The target is Glutaredoxin-C11 from Mesangiospermae.

Target sequence: MERIRDLSSKKAAVIFTKSSCCMCHSIKTLFYELGASPAIHELDKDPEGREMERALRALGSSNPAVPAVFVGGRYIGSAKDIISFHVDGSLKQMLKDAKAIWL

Starting minibinder: SDEEEIKEIIEFYEELKEALPYLKKNNKDEELKKQFKKIVKNFADYLRKKGLDELADELLKEIEE

The two are predicted to dock like this:
Amino acid sequence: MERIRDLSSKKAAVIFTKSSCCMCHSIKTLFYELGASPAIHELDKDPEGREMERALRALGSSNPAVPAVFVGGRYIGSAKDIISFHVDGSLKQMLKDAKAIWL
Amino acid sequence: SDEEEIKEIIEFYEELKEALPYLKKNNKDEELKKQFKKIVKNFADYLRKKGLDELADELLKEIEE
């Protein structure tokens, strides 16, 4: 948990991913299309990845552990949440508010 | 497992299909529509690599409507 807090606070947008995750590439692409440059942390390349995955799954309740998206140092959801926020425009506003994008 | 991977693929596929009506209804920002179409096309490419071409075709048809 402390490693997640440390990593998730380092940039305005942070995404925890796994190489095997089918949704993660789509979510990363969305952030780049919005003009954000999120920090990407691949759990399968981190020696603490299994513990981090367990903690992220607990944080997201019924969500998958990845993708795990943090904006402004706060967990905002996984793929389903991000898609929902995108289509009503609130994701873009969250990114603006956190200074992750400049529009 | 392969079964859990397929389940995740189907869930995300359905999530993308379910999001499209809300985007069409709230379409004052054309950039949101372009960005959504980009991630749909990205995921359709992934579906084809997995041999799920019919799902990819259906998803791409949905964003044209």

Every structure and every effect on binding described here comes from computation, not experiment.

Q: What happens with A19G in the binder's first helix and L32R in its second?

A: Predicted binding is unchanged, so the starting design remains the incumbent, the best so far. A19 only grazes target I83 and V87, leaving glycine little contact to lose. R32 keeps leucine's backbone hydrogen bond to target H86 and adds one to the backbone of V87, for no net benefit.

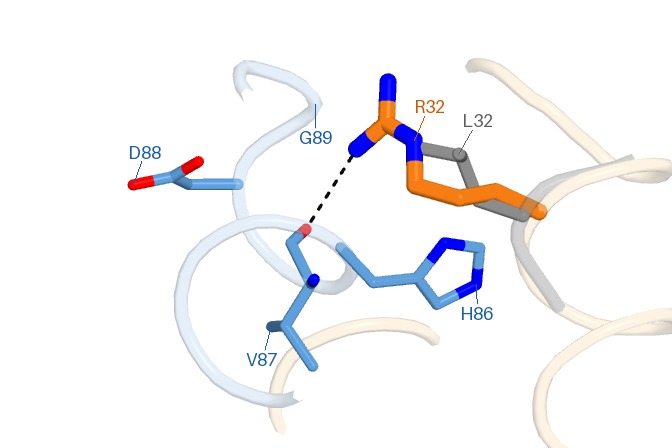
L32R beside target H86, V87 and G89, with the old side chain gray, the new one orange and target residues blue. The close-ups each come from a single predicted structure, whose polar contacts are dashed; only those that persist from model to model count as bonds in the text.

Q: How do F12Y and L23H, both in the first helix, fare?

A: This mutant is expected to be a weaker binder. Y12 retains phenylalanine's contacts with target M23, S26 and A79, reaches I83 and hydrogen bonds to S26. The more polar H23, however, largely gives up leucine's contact with target V87. That lost hydrophobic packing may be the cost, though either replacement could be responsible.

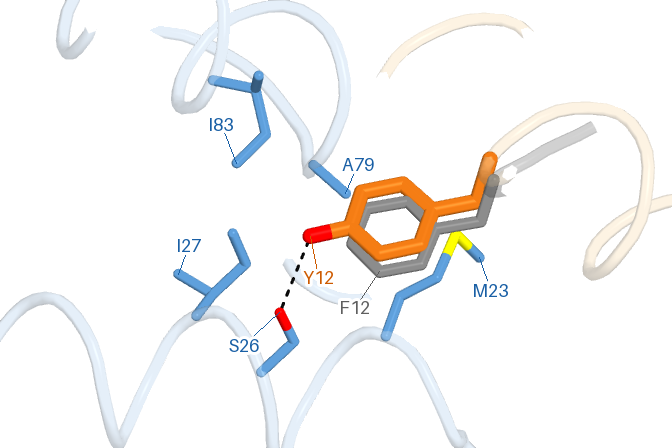
F12Y among target M23, S26, A79 and I83.

Q: What if binder E15 and F36 are trimmed to alanine, as E15A and F36A?

A: The pair is predicted to be harmful. A15 still touches target K80, but lacks the negative charge that could complement a lysine. A36 hardly reaches target H86, whereas the phenylalanine ring rests against both H86 and V87. Uncovering that surface is a plausible cause.

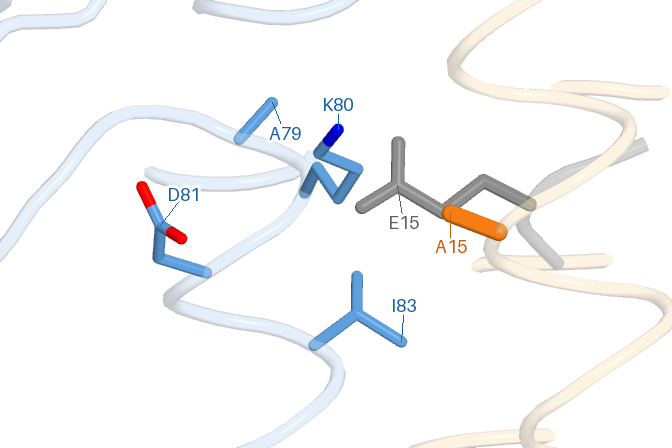
E15A near target A79, K80 and I83.

Q: What comes of I9Y in the first helix with Y46F in the second?

A: Together they are predicted to be harmless, and the incumbent stays. Both original residues lie against target C22. Y9 adds contact with M23 and hydrogen bonds to the backbone of S20 and C22, while F46 picks up target H25. Binder F12 meanwhile loses target S26, and the new contacts yield no overall gain.

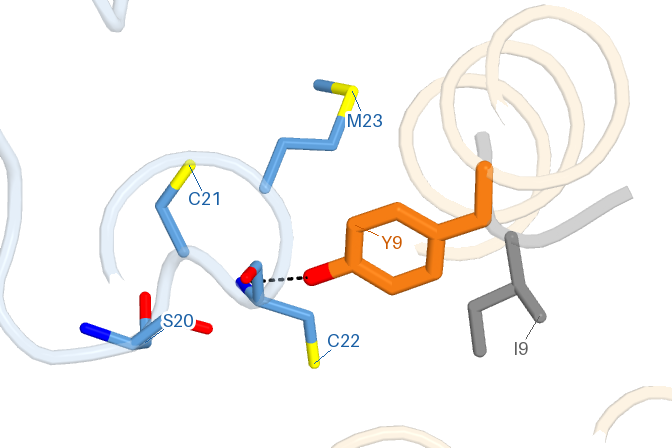
I9Y next to target S20, C22 and M23.

Q: What does L16E in the first helix do by itself?

A: Predicted binding is sharply reduced, and the mutant has no reliable placement on the target. In the incumbent, L16 leans on target I83. Glutamate there would have to shed water to put its charge against a hydrocarbon side chain, which probably explains the loss.

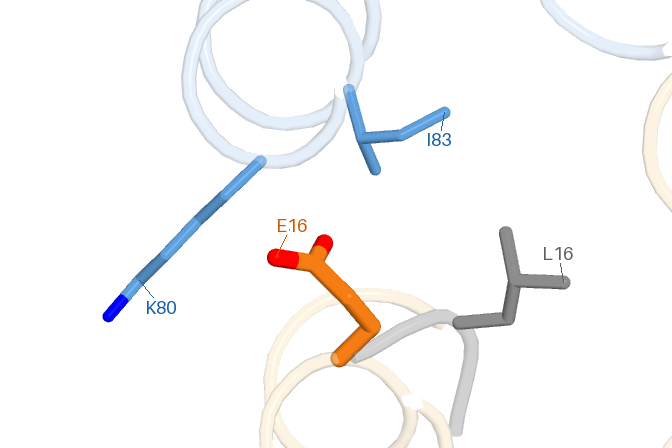
L16E laid onto the earlier design's pose, with target K80 and I83.

Q: How about the neighboring replacements Q35N and F36L in the second helix?

A: They are predicted to weaken binding. Q35 spans target E33, L34 and H86, while the shorter N35 keeps only H86. L36 merely brushes H86 and V87, which phenylalanine covers. Both positions lose contact, so this mutant cannot tell their effects apart.

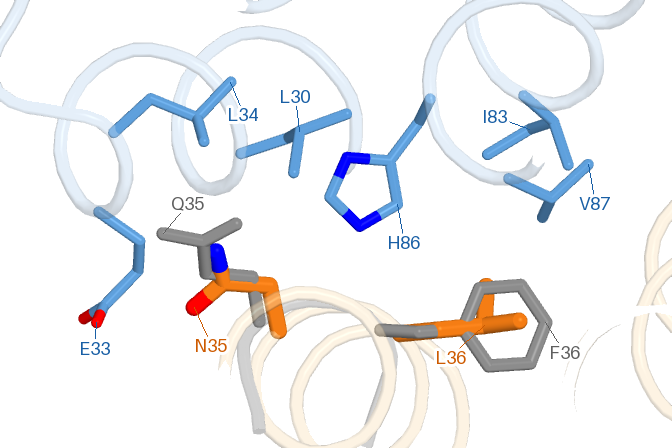
Q35N and F36L facing target E33, L34, H86 and V87.

Q: And Q35N alone?

A: This leaves predicted binding unchanged, and it is not carried forward. N35 touches only target E33 this time, and binder E31 gains a salt bridge to target K92. Glutamine's longer reach seems dispensable, which points to F36L, alone or in combination, as the previous mutant's problem.

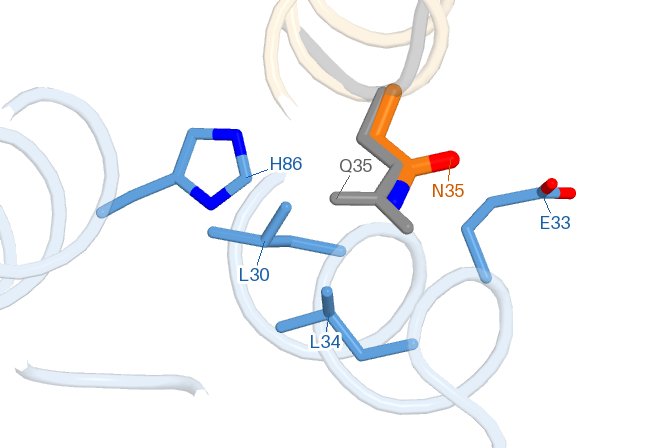
Q35N with target E33, L34 and H86.

Q: What is the effect of Y22F and L23N in the first helix?

A: Predicted binding is reduced. L23 sits against target V87 and Y22 skims it, but neither replacement holds a steady target contact. The binder shifts, and its L32 loses the backbone hydrogen bond to target H86. As with histidine, a polar residue at 23 may be a poor partner for valine, although neither was tried alone.

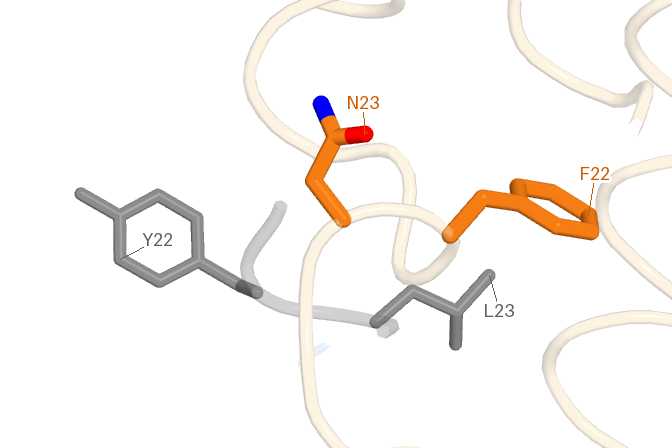
L23N and Y22F, with the old binder laid onto the new pose and no target residue close enough to draw.

Q: How does the second helix take F36W with Y46F?

A: The mutant is expected to be a much weaker binder, and its position on the target becomes uncertain. Y46F, beside target C22, was tolerated alongside I9Y, so suspicion falls on W36. Tryptophan's double ring may not fit where phenylalanine meets target H86 and V87.

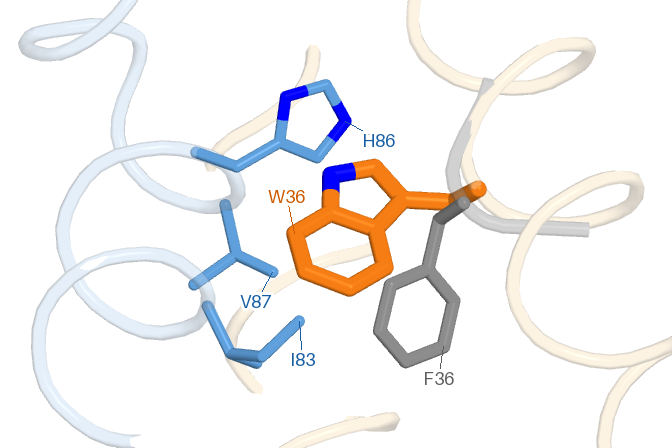
F36W laid onto the earlier design's pose, with target I83, H86 and V87.

Q: What about the single replacement A19F in the first helix?

A: It is predicted to be very harmful, with no dependable bound arrangement. Alanine only just touches target I83 and V87, which might look like room to fill. Since glycine was tolerated in the first mutant and phenylalanine is not, the gap is more likely too narrow for a ring.

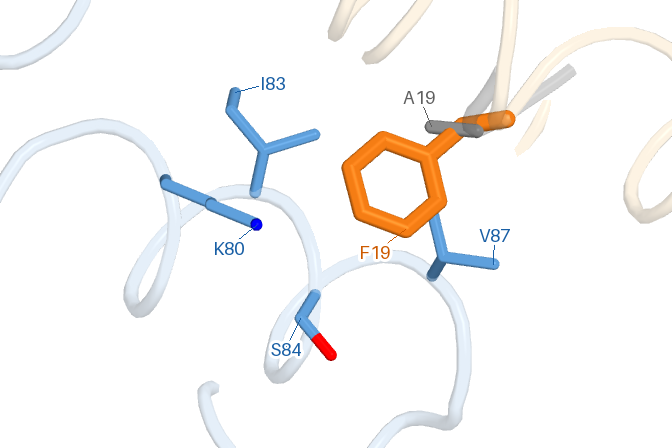
A19F near target I83, S84 and V87.

Q: Where do Q35L and K38R in the second helix lead?

A: They are predicted to weaken binding. L35 touches the same target residues as glutamine, E33, L34 and H86, and R38 preserves lysine's salt bridge to E33. Binder L32 and I39 lose target G89 and S26 respectively, but the contacts offer no clear explanation.

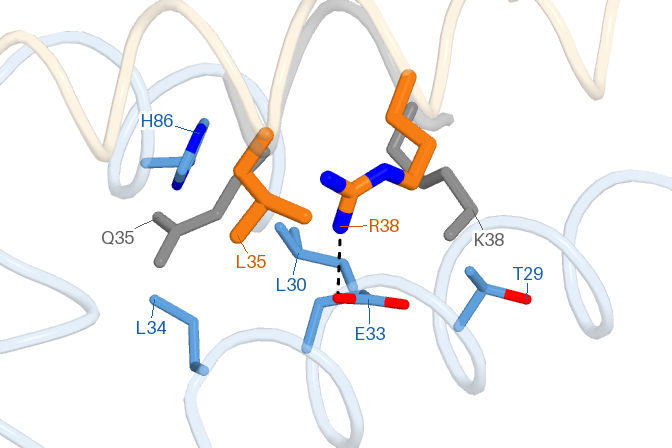
Q35L and K38R around target E33, L34 and H86.

Q: What does Q35V do on its own?

A: Predicted binding is improved, and this mutant becomes the incumbent. V35 keeps target E33, L34 and H86 and adds L30. Binder E31 also pairs with target K92, though that happened with Q35N without benefit. Valine is compact and branches close to the backbone, so it probably fits the two target leucines better than glutamine or asparagine. Leucine did not reach L30, suggesting that shape matters along with hydrophobicity.

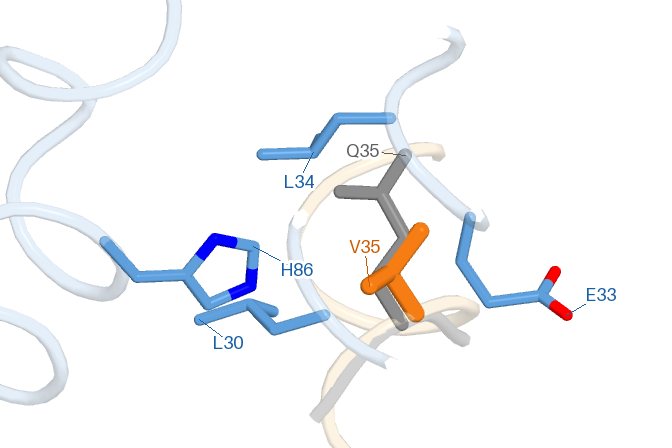
Q35V among target L30, E33, L34 and H86.

Q: With V35 in place, what follows from F36L and Y46Q?

A: The pair is predicted to be helpful, and both pass into the new incumbent. L36 keeps target H86 but lets go of V87. Q46 retains tyrosine's contact with target C22 and adds H25, a reasonable neighbor for a polar amide. Binder F12 and E15 gain target I27 and I83 respectively. F36L appeared in a mutant with reduced predicted binding earlier, so either it suits V35 better than N35, or Q46 outweighs its cost.

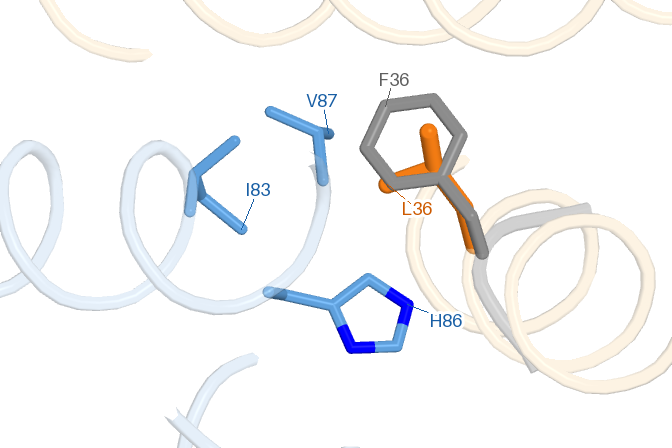
F36L beside target I83, H86 and V87.

Q: How do I9V and Q46W affect this design?

A: The result is expected to be a weaker binder, so neither is kept. Position 9 makes only faint contact with target C22, whether isoleucine or valine. W46 holds C22 but loses target H25, and binder N42, a helical turn away, loses its hydrogen bonds to target S26 and T29. The bulky ring may be disturbing that polar patch.

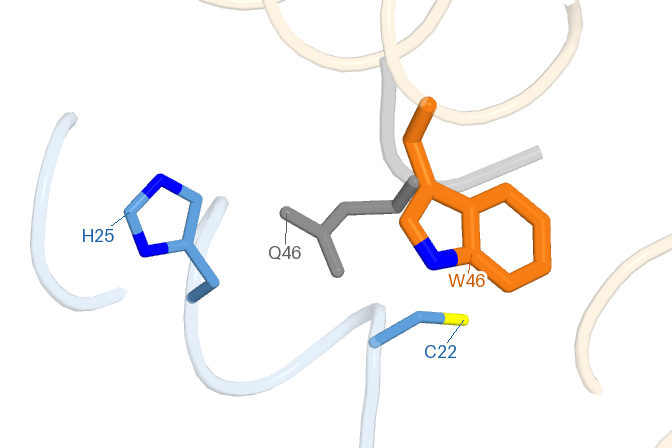
Q46W with target C22 and H25.

Q: What happens with I39A and N42T in the second helix?

A: They are predicted to strengthen binding, and the mutant takes over as incumbent. A39 gives up isoleucine's contact with target T29, keeps L30 and makes a backbone hydrogen bond to S26. T42 loses asparagine's hydrogen bonds to S26, but keeps one to T29 and nestles against H25, S26 and T29. The smaller residue at 39 may let the helices sit closer, with threonine supplying both a methyl and a hydroxyl, but the credit cannot be divided.

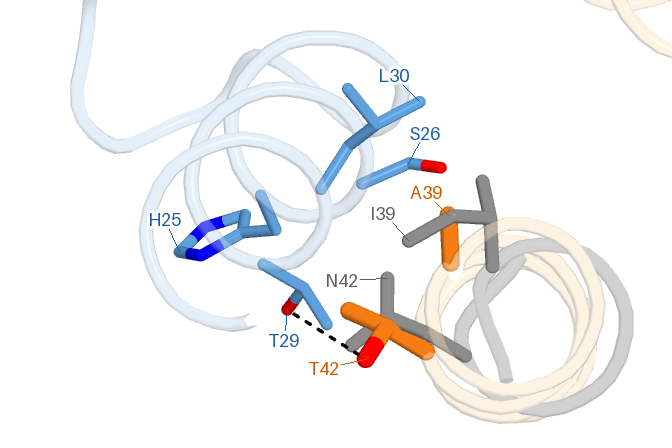
N42T and I39A facing target H25, S26, T29 and L30.

Q: What does F43M in the same helix do?

A: Predicted binding is greatly reduced. F43 lies against target C22 and M23, whereas M43 keeps only C22 and the binder adopts a different pose. Methionine is also hydrophobic, so the flat, rigid ring is probably what holds this arrangement. The incumbent stays.

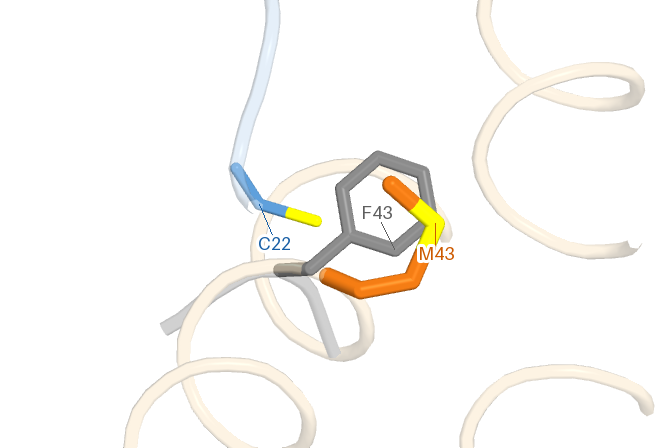
F43M near target C22, with the old binder laid onto the new pose.

The best design overall carries Q35V, F36L, I39A, N42T and Y46Q, all in the second helix. It is expected to be a much stronger binder than the start, and its modelled interface is confident.

Final sequence: SDEEEIKEIIEFYEELKEALPYLKKNNKDEELKKVLKKAVKTFADQLRKKGLDELADELLKEIEE

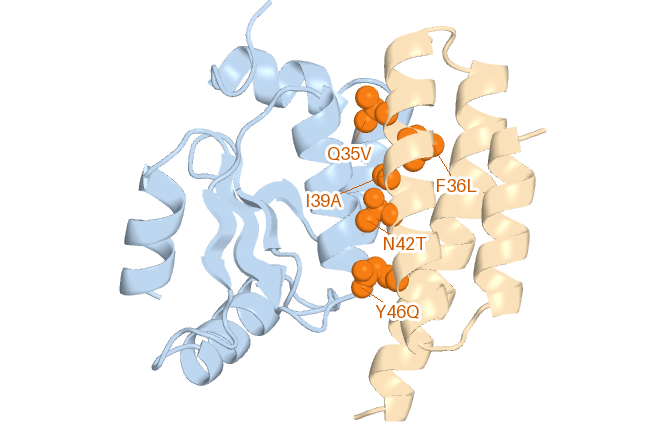
The final complex, with the target pale blue, the binder pale orange and side chains that differ from the start as orange spheres.

For this target, the predictions favor hydrophobic side chains along the binder's first helix: F12 over target M23, I27, A79 and I83, L16 against I83, and L23 against V87. On the second helix, they favor an aromatic ring at 43 for target C22 and M23, a compact valine at 35 for L30 and L34, and leucine at 36 for H86, at least alongside V35 and Q46. The target's H25, S26 and T29 are best met by small or polar residues, here A39, T42 and Q46.

The clearest things to avoid are glutamate at binder position 16, a bulky ring at 19 and methionine at 43. Evidence from paired replacements also counts against polar residues at 23, alanine at 36, and tryptophan at 36 or 46. Extra hydrogen bonds alone do not ensure better predicted binding, and fitting each side chain to its space appears to matter more.